Reshaping a minibinder for Immunity protein 53

The starting design is a 65-residue minibinder that rests two helices against strands and loops of its target, Immunity protein 53 of a polymorphic toxin system from Actinoplanes xinjiangensis. All structures and binding effects described here are inferred by computation, not observed in experiments.

Target sequence, possibly a single domain: MRYLIFFETPDGGWRVPRQTLMTRLSTDWPGATLVPAAEMGVTRQRDVGWTYAEDGADIEGWSATDGSGISLEGDDDLTARFAAWYRSLVPDGITVRFSDEMYSFDVEVPAGASPGEVAELLRTS

Starting binder: MTTKEKFRQRIKLLKEIYKDYPSLDIAKHLIRRYANKFIKANNPSEEEQEEILEEMEKVIEELKQ

In silico complex, binder last:
Amino acid sequence: MRYLIFFETPDGGWRVPRQTLMTRLSTDWPGATLVPAAEMGVTRQRDVGWTYAEDGADIEGWSATDGSGISLEGDDDLTARFAAWYRSLVPDGITVRFSDEMYSFDVEVPAGASPGEVAELLRTS
Amino acid sequence: MTTKEKFRQRIKLLKEIYKDYPSLDIAKHLIRRYANKFIKANNPSEEEQEEILEEMEKVIEELKQ
């Protein structure tokens, strides 16, 4: 199951800067591994790709080239932690949505949501 | 934001997810299913529904790359 985390702004509105994402990824997720650009070259709309593993669980993520959101695929607990982390990169006043590729749930991630609160959203949706 | 605008923002990411599918026919089916579920959940006006479906068809056409 692939998940998407994105925010609702008009065209030309606020976006996550690429350098902010990369700096925060390396700082907040030591041991995350970037996906080589050659492996990302099939789609021109994927910018930063990464994998992360912890205690036998793993996850893969990528960011949209226009800075409008991310996609995640992997362990559900890691998914919730990355979703909460991504929410923390977005200004509090901007609505952040957490949904899946099948439209099986579609929820708002509140500003300041903990990983545990996001995990509950995922589990109960 | 209008319902059409909300659809457009999410379908941008979904388009990239669906490009990973090995079957183009499966990807097209899933996008149509997604758009119909979105419409049912958000109950847009008849005009907005037509606009959402038009955007869906544009995305389906882009998957042919």

On the binder's first helix, Leu13, Leu14 and Ile17 cover a largely nonpolar patch that includes target Leu4, Phe6 and Trp62, with charged residues on either side. Binder Asp20, in the following loop, pairs with target arginines. The second helix meets the target loop carrying Glu101, Met102 and Tyr103. Each candidate is made from the current lead, the best design so far, and compared with it.

What does L13N do, given that binder Leu13 lies against target Leu4, Phe6, Trp62 and Gly69? The swap is predicted to diminish binding sharply. Asn13 still touches Leu4 and hydrogen bonds to target Tyr103, but leaves the rest of the patch. A small polar amide is probably poor cover for this greasy surface.

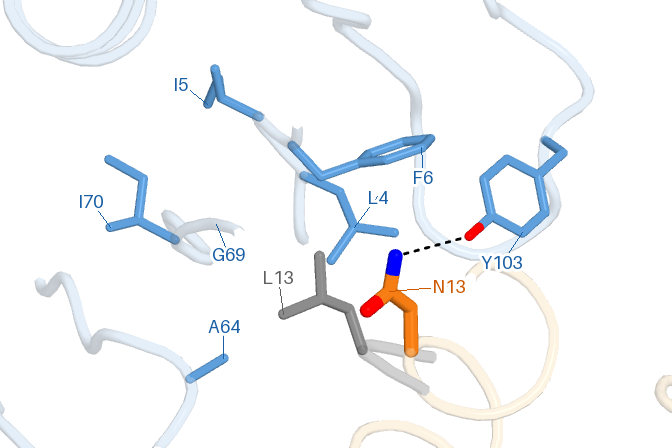
L13N, with the old side chain in gray, the new one in orange and target residues, including Leu4, Phe6 and Tyr103, in blue. These views use one predicted model apiece and draw its polar contacts as dashes; the text goes by what most predictions agree on, which may be fewer bonds.

How does R10F fare, where binder Arg10 touches target Phe6 and forms a salt bridge with Asp106, close to the like charge of Arg97? The calculation strongly disfavors it and finds no reliable pose. Losing the salt bridge with no polar bond to replace it may be the cause.

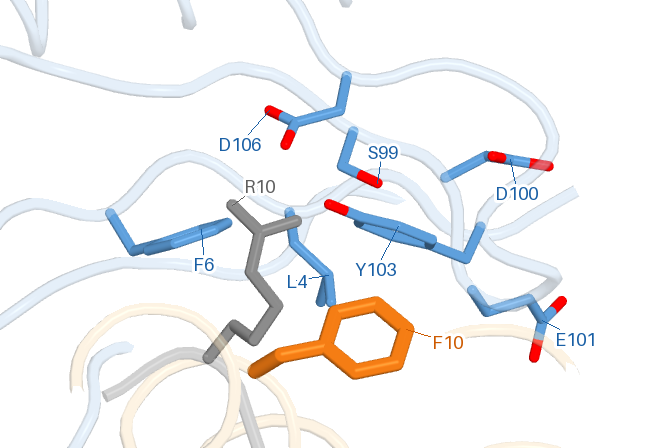
R10F beside target Phe6, Tyr103 and Asp106.

What about R33K, where binder Arg33 on the second helix only grazes target Met102? This swap is predicted to boost binding, and the candidate becomes the current lead. Lys33 has no lasting contact with the target, while binder Ile17 gains target Trp62 and binder Tyr34 gains Met102. Any benefit seems indirect, since the contacts at position 33 do not explain it.

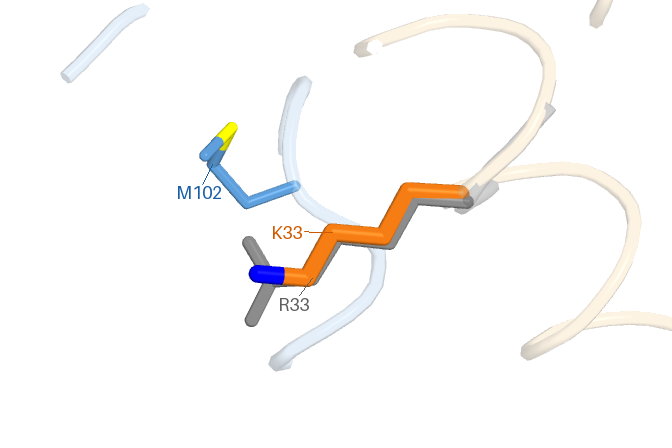
R33K beside target Met102.

What follows from K19Q, when binder Lys19, at the end of the first helix, hydrogen bonds to the backbone of target Thr43 and both touches Arg44 and bonds to it through its own backbone? Predicted binding falls steeply. Gln19 keeps no steady hold on the target, suggesting that lysine's reach and charged tip help secure this loop.

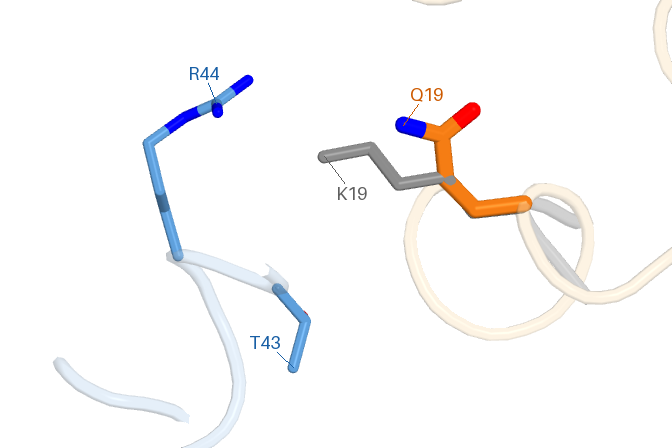
K19Q beside target Thr43 and Arg44.

How is Y34I received, given that binder Tyr34 on the second helix spans target Glu101, Met102 and Tyr103? It is heavily disfavored by the calculation. Of those partners Ile34 reaches only Tyr103, so a short branched side chain seems unable to cover the loop as the broad ring does.

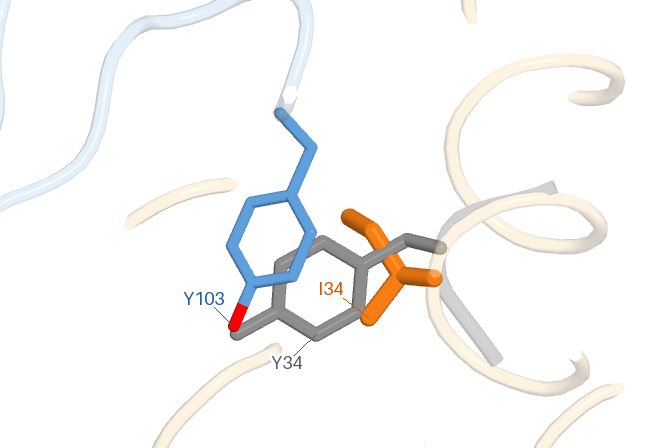
Y34I beside target Tyr103, with the old binder laid onto the new pose.

What happens with E16Y+K19D+Y34K, which replaces binder Glu16 against target Arg44, Gln45, Arg46 and Trp62, along with the binder's Lys19 and Tyr34 just described? The combination is predicted to diminish binding greatly, and no dependable pose emerges. Charge reversal at 19 and loss of the ring at 34 are plausible causes, but no single swap can be blamed.

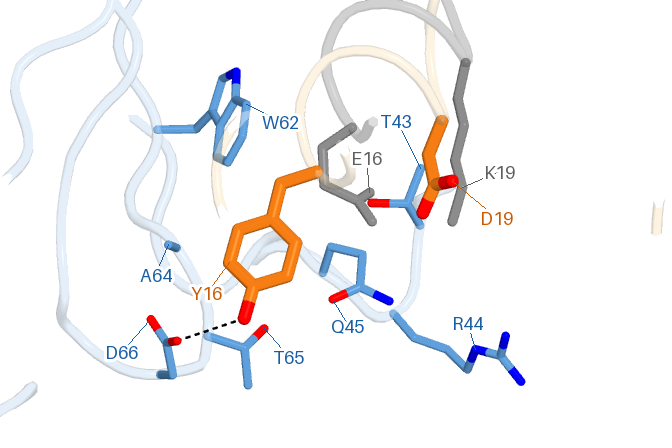
E16Y and K19D near target Thr43, Arg44, Gln45 and Trp62.

What does D20N change, where binder Asp20 forms salt bridges from its loop to target Arg2, Arg44 and Arg46? The calculation disfavors it. Asn20 merely brushes Arg46. Because the amide is similar in size to the acid, the missing negative charge is the likely reason.

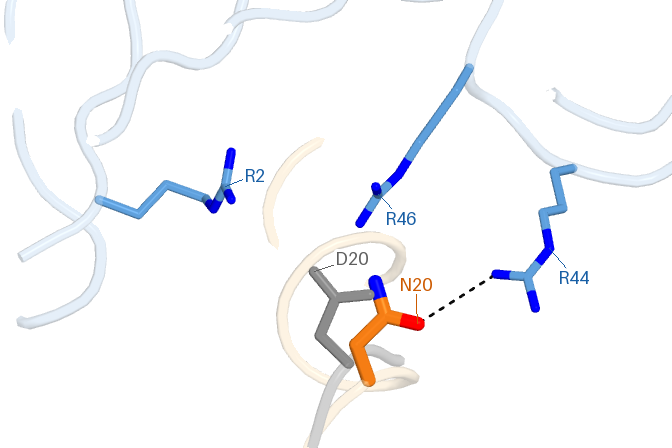
D20N among target Arg2, Arg44 and Arg46.

And K19Y, which puts a ring where binder Lys19 holds target Thr43 and Arg44? Binding is predicted to diminish. Tyr19 skims Arg44 without the hydrogen bonds, again suggesting that a flexible, positively charged side chain fits this spot better.

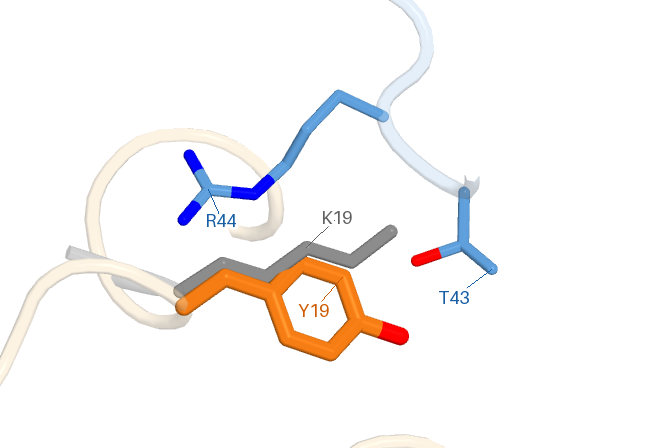
K19Y beside target Thr43 and Arg44.

What comes of R10Y, with binder Arg10 still beside target Phe6, Arg97 and Asp106? The calculation favors this candidate, making it the current lead with R33K retained. Tyr10 settles against target Leu4 and Tyr103 and hydrogen bonds to the backbone of Glu101. Phenylalanine also offered a ring and removed the charge near Arg97, so the hydroxyl probably matters, although that earlier candidate lacked R33K.

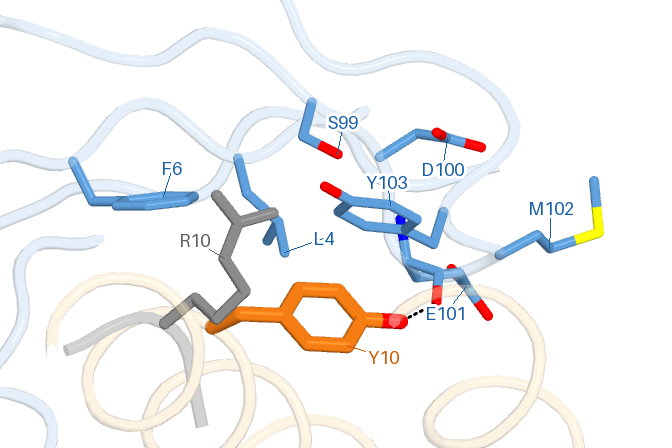
R10Y near target Leu4, Glu101 and Tyr103.

How does K6H compare, now that binder Lys6 on the first helix lies along target Phe6 and Arg97 and forms a salt bridge with Asp106? A large loss of binding is predicted. His6 still touches Phe6 and Arg97, but has only a hydrogen bond to Asp106. The charge pair appears valuable despite the nearby positive Arg97.

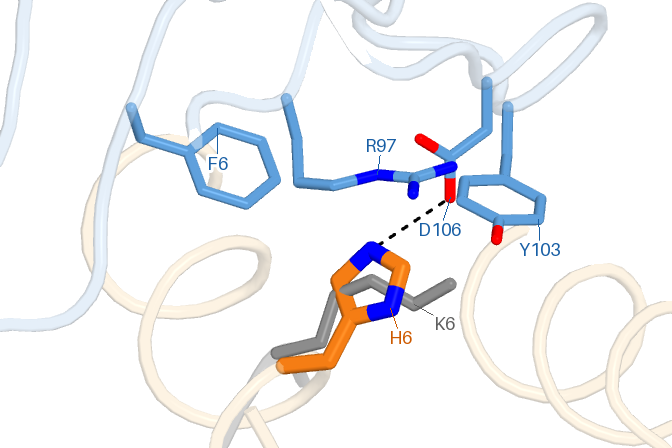
K6H near target Phe6, Arg97 and Asp106.

What results from Y10W+K12R+E16A, where binder Tyr10 meets target Leu4, Glu101 and Tyr103, binder Lys12 bonds to target Asp66 and Ser68, and binder Glu16 meets target Trp62 and the loop around Gln45? Together the swaps are predicted to boost binding, and all three pass into the current lead. Trp10 lies against target Phe6 and Tyr103 and hydrogen bonds to the backbone of Asp100. Arg12 hardly reaches Asp66 and Ser68, while Ala16 stays against Gln45 and Trp62. The larger ring may outweigh the lost polar contacts, but the contributions cannot be separated.

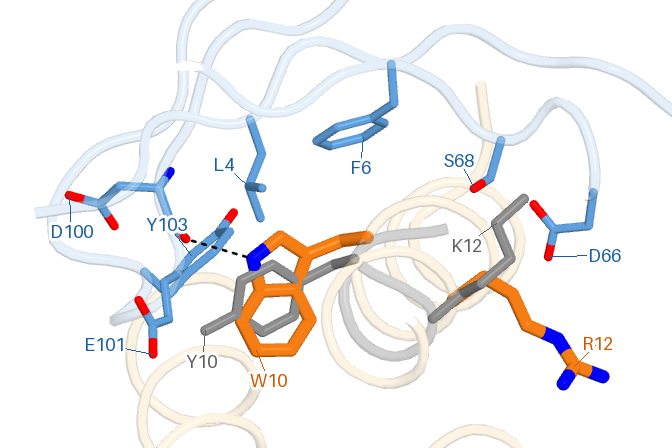
Y10W and K12R near target Phe6, Asp66, Ser68, Asp100 and Tyr103.

What is the effect of Y18R, given that binder Tyr18 on the first helix hydrogen bonds to target Glu101? The swap is strongly disfavored by the calculation. Instead of pairing with the glutamate, Arg18 lightly touches target Arg44 and Gln45 in a shifted pose, and binder Lys6 loses contacts too. The tyrosine may help set how the helix sits.

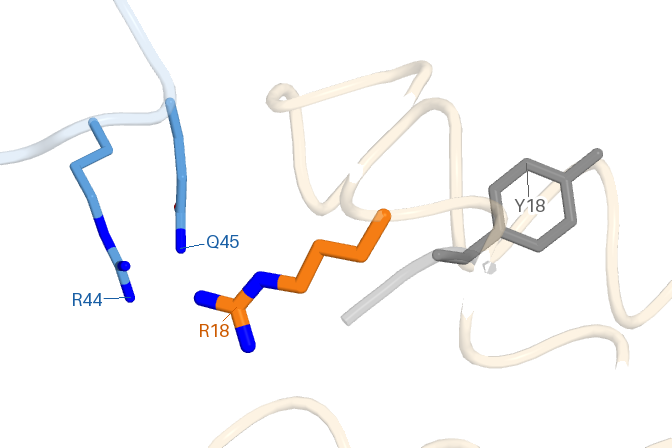
Y18R near target Arg44 and Gln45, with the old binder laid onto the new pose.

Where does K6L+L14F+Y18R land, when binder Lys6 engages target Phe6, Arg97, Tyr103 and Asp106, binder Leu14 grazes target Leu4 and Glu101, and binder Tyr18 bonds to that glutamate? It is predicted to diminish binding severely, with no trustworthy pose. Y18R was costly alone and could be enough, so little can be concluded about the other swaps.

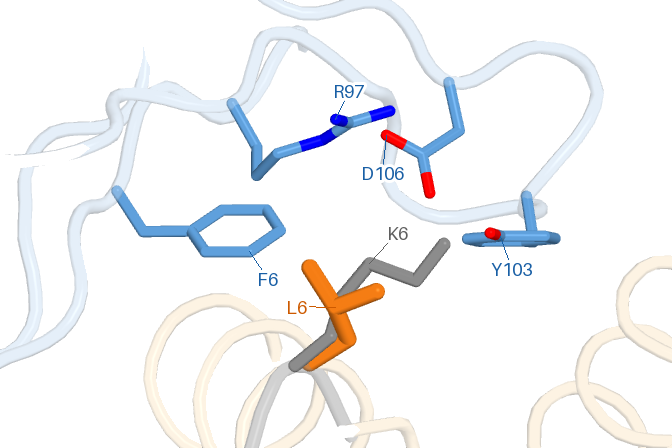
K6L near target Phe6, Arg97, Tyr103 and Asp106, laid onto the earlier design's pose.

What about Q9A, which trims binder Gln9 where the first helix touches target Phe6? Predicted binding is essentially unchanged, and the swap is not kept. Ala9 still touches Phe6, so the glutamine's amide seems to add little here.

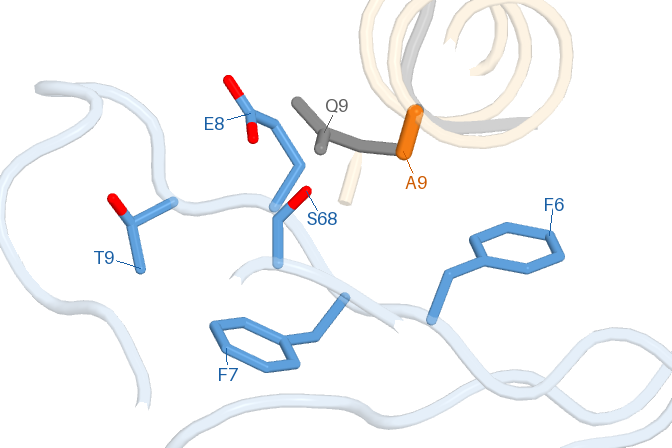
Q9A near target Phe6, Glu8 and Thr9.

How does A16V turn out, with binder Ala16 tucked against target Gln45 and Trp62? It is disfavored by the calculation. Val16 touches target Trp62 and Ala64, and its backbone bonds to Arg46, but binder Ile17 loses Trp62 and binder Tyr18 loses its bond to target Glu101. The branched side chain may nudge its neighbors out of place.

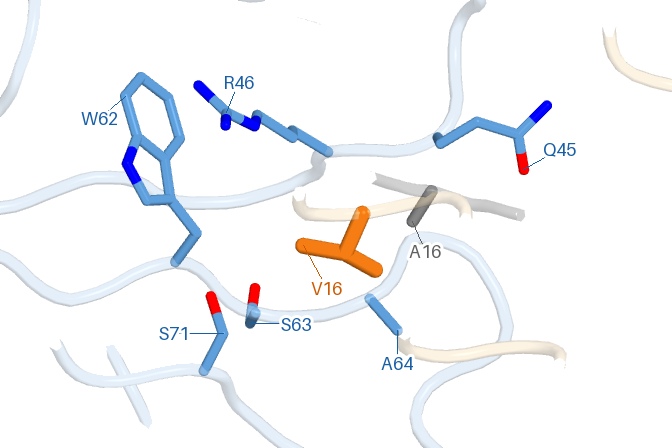
A16V near target Gln45, Arg46, Trp62 and Ala64.

What does W10Y+L13W+L14Y bring, where binder Trp10 meets target Phe6, Asp100 and Tyr103, binder Leu13 covers target Leu4, Phe6, Ser68 and Gly69, and binder Leu14 skims target Leu4 and Glu101? The calculation disfavors it by a wide margin. Tyr10 keeps the ring contacts without the backbone bond, Trp13 reaches target Trp62, Ala64 and Ile70 but leaves Phe6, and Tyr14 bonds to the Glu101 backbone. Binder Lys6 also loses contacts. Added bulk may displace the helix, though no one swap is isolated.

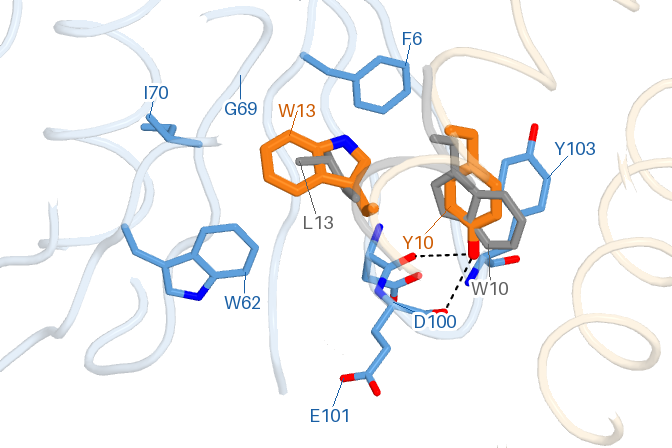
L13W and W10Y near target Phe6, Trp62, Ile70 and Tyr103.

What happens when K6A shortens binder Lys6, which reaches target Phe6, Arg97, Tyr103 and Asp106? This swap is predicted to diminish binding. Ala6 has only a glancing contact with Phe6. As with histidine, losing the salt bridge is a likely cost, though the contacts do not explain why alanine is penalized less.

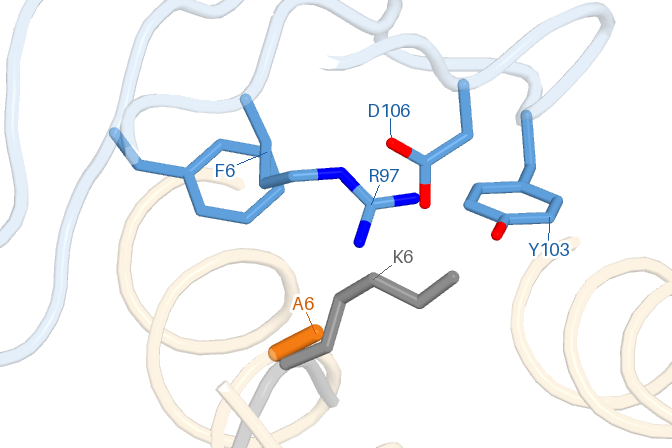
K6A near target Phe6, Arg97, Tyr103 and Asp106.

The best design overall carries R10W+K12R+E16A+R33K. It has a confidently modelled interface and is predicted to bind far better than the starting design.

Final binder: MTTKEKFRQWIRLLKAIYKDYPSLDIAKHLIRKYANKFIKANNPSEEEQEEILEEMEKVIEELKQ

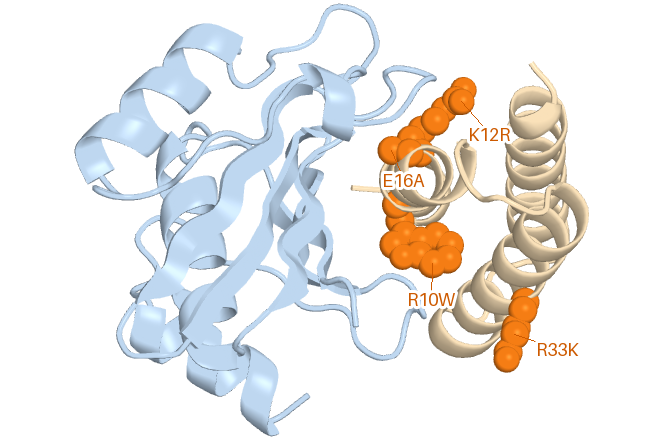
The whole final complex, with the target in pale blue, the binder in pale orange and side chains that differ from the start as orange spheres.

What, then, does this target want from a binder? The predictions favor a first helix with leucine at 13 over target Leu4 and Phe6, supported by binder Ile17, and an aromatic side chain at 10 that can also hydrogen bond to the backbone at target Asp100 or Glu101. Around that core they favor lysine at 6 for target Asp106, tyrosine at 18 for target Glu101, and lysine at 19 with aspartate at 20 along the loop around target Thr43. That aspartate pairs with target arginines in earlier designs but bonds to Thr43 in the final one. On the second helix, tyrosine at 34 covers target Glu101 and Met102, while binder Phe38, Ala41 and Asn42, never varied, meet target Tyr103.

Binder position 9 tolerates alanine, 16 prefers alanine to valine, and 33 prefers lysine to arginine. The predictions argue against a small polar residue at 13, phenylalanine at 10, arginine at 18, removing the charge at 6, 19 or 20, and giving up the ring at 34. More tentatively, they also discourage crowding 13 and 14 with large aromatics.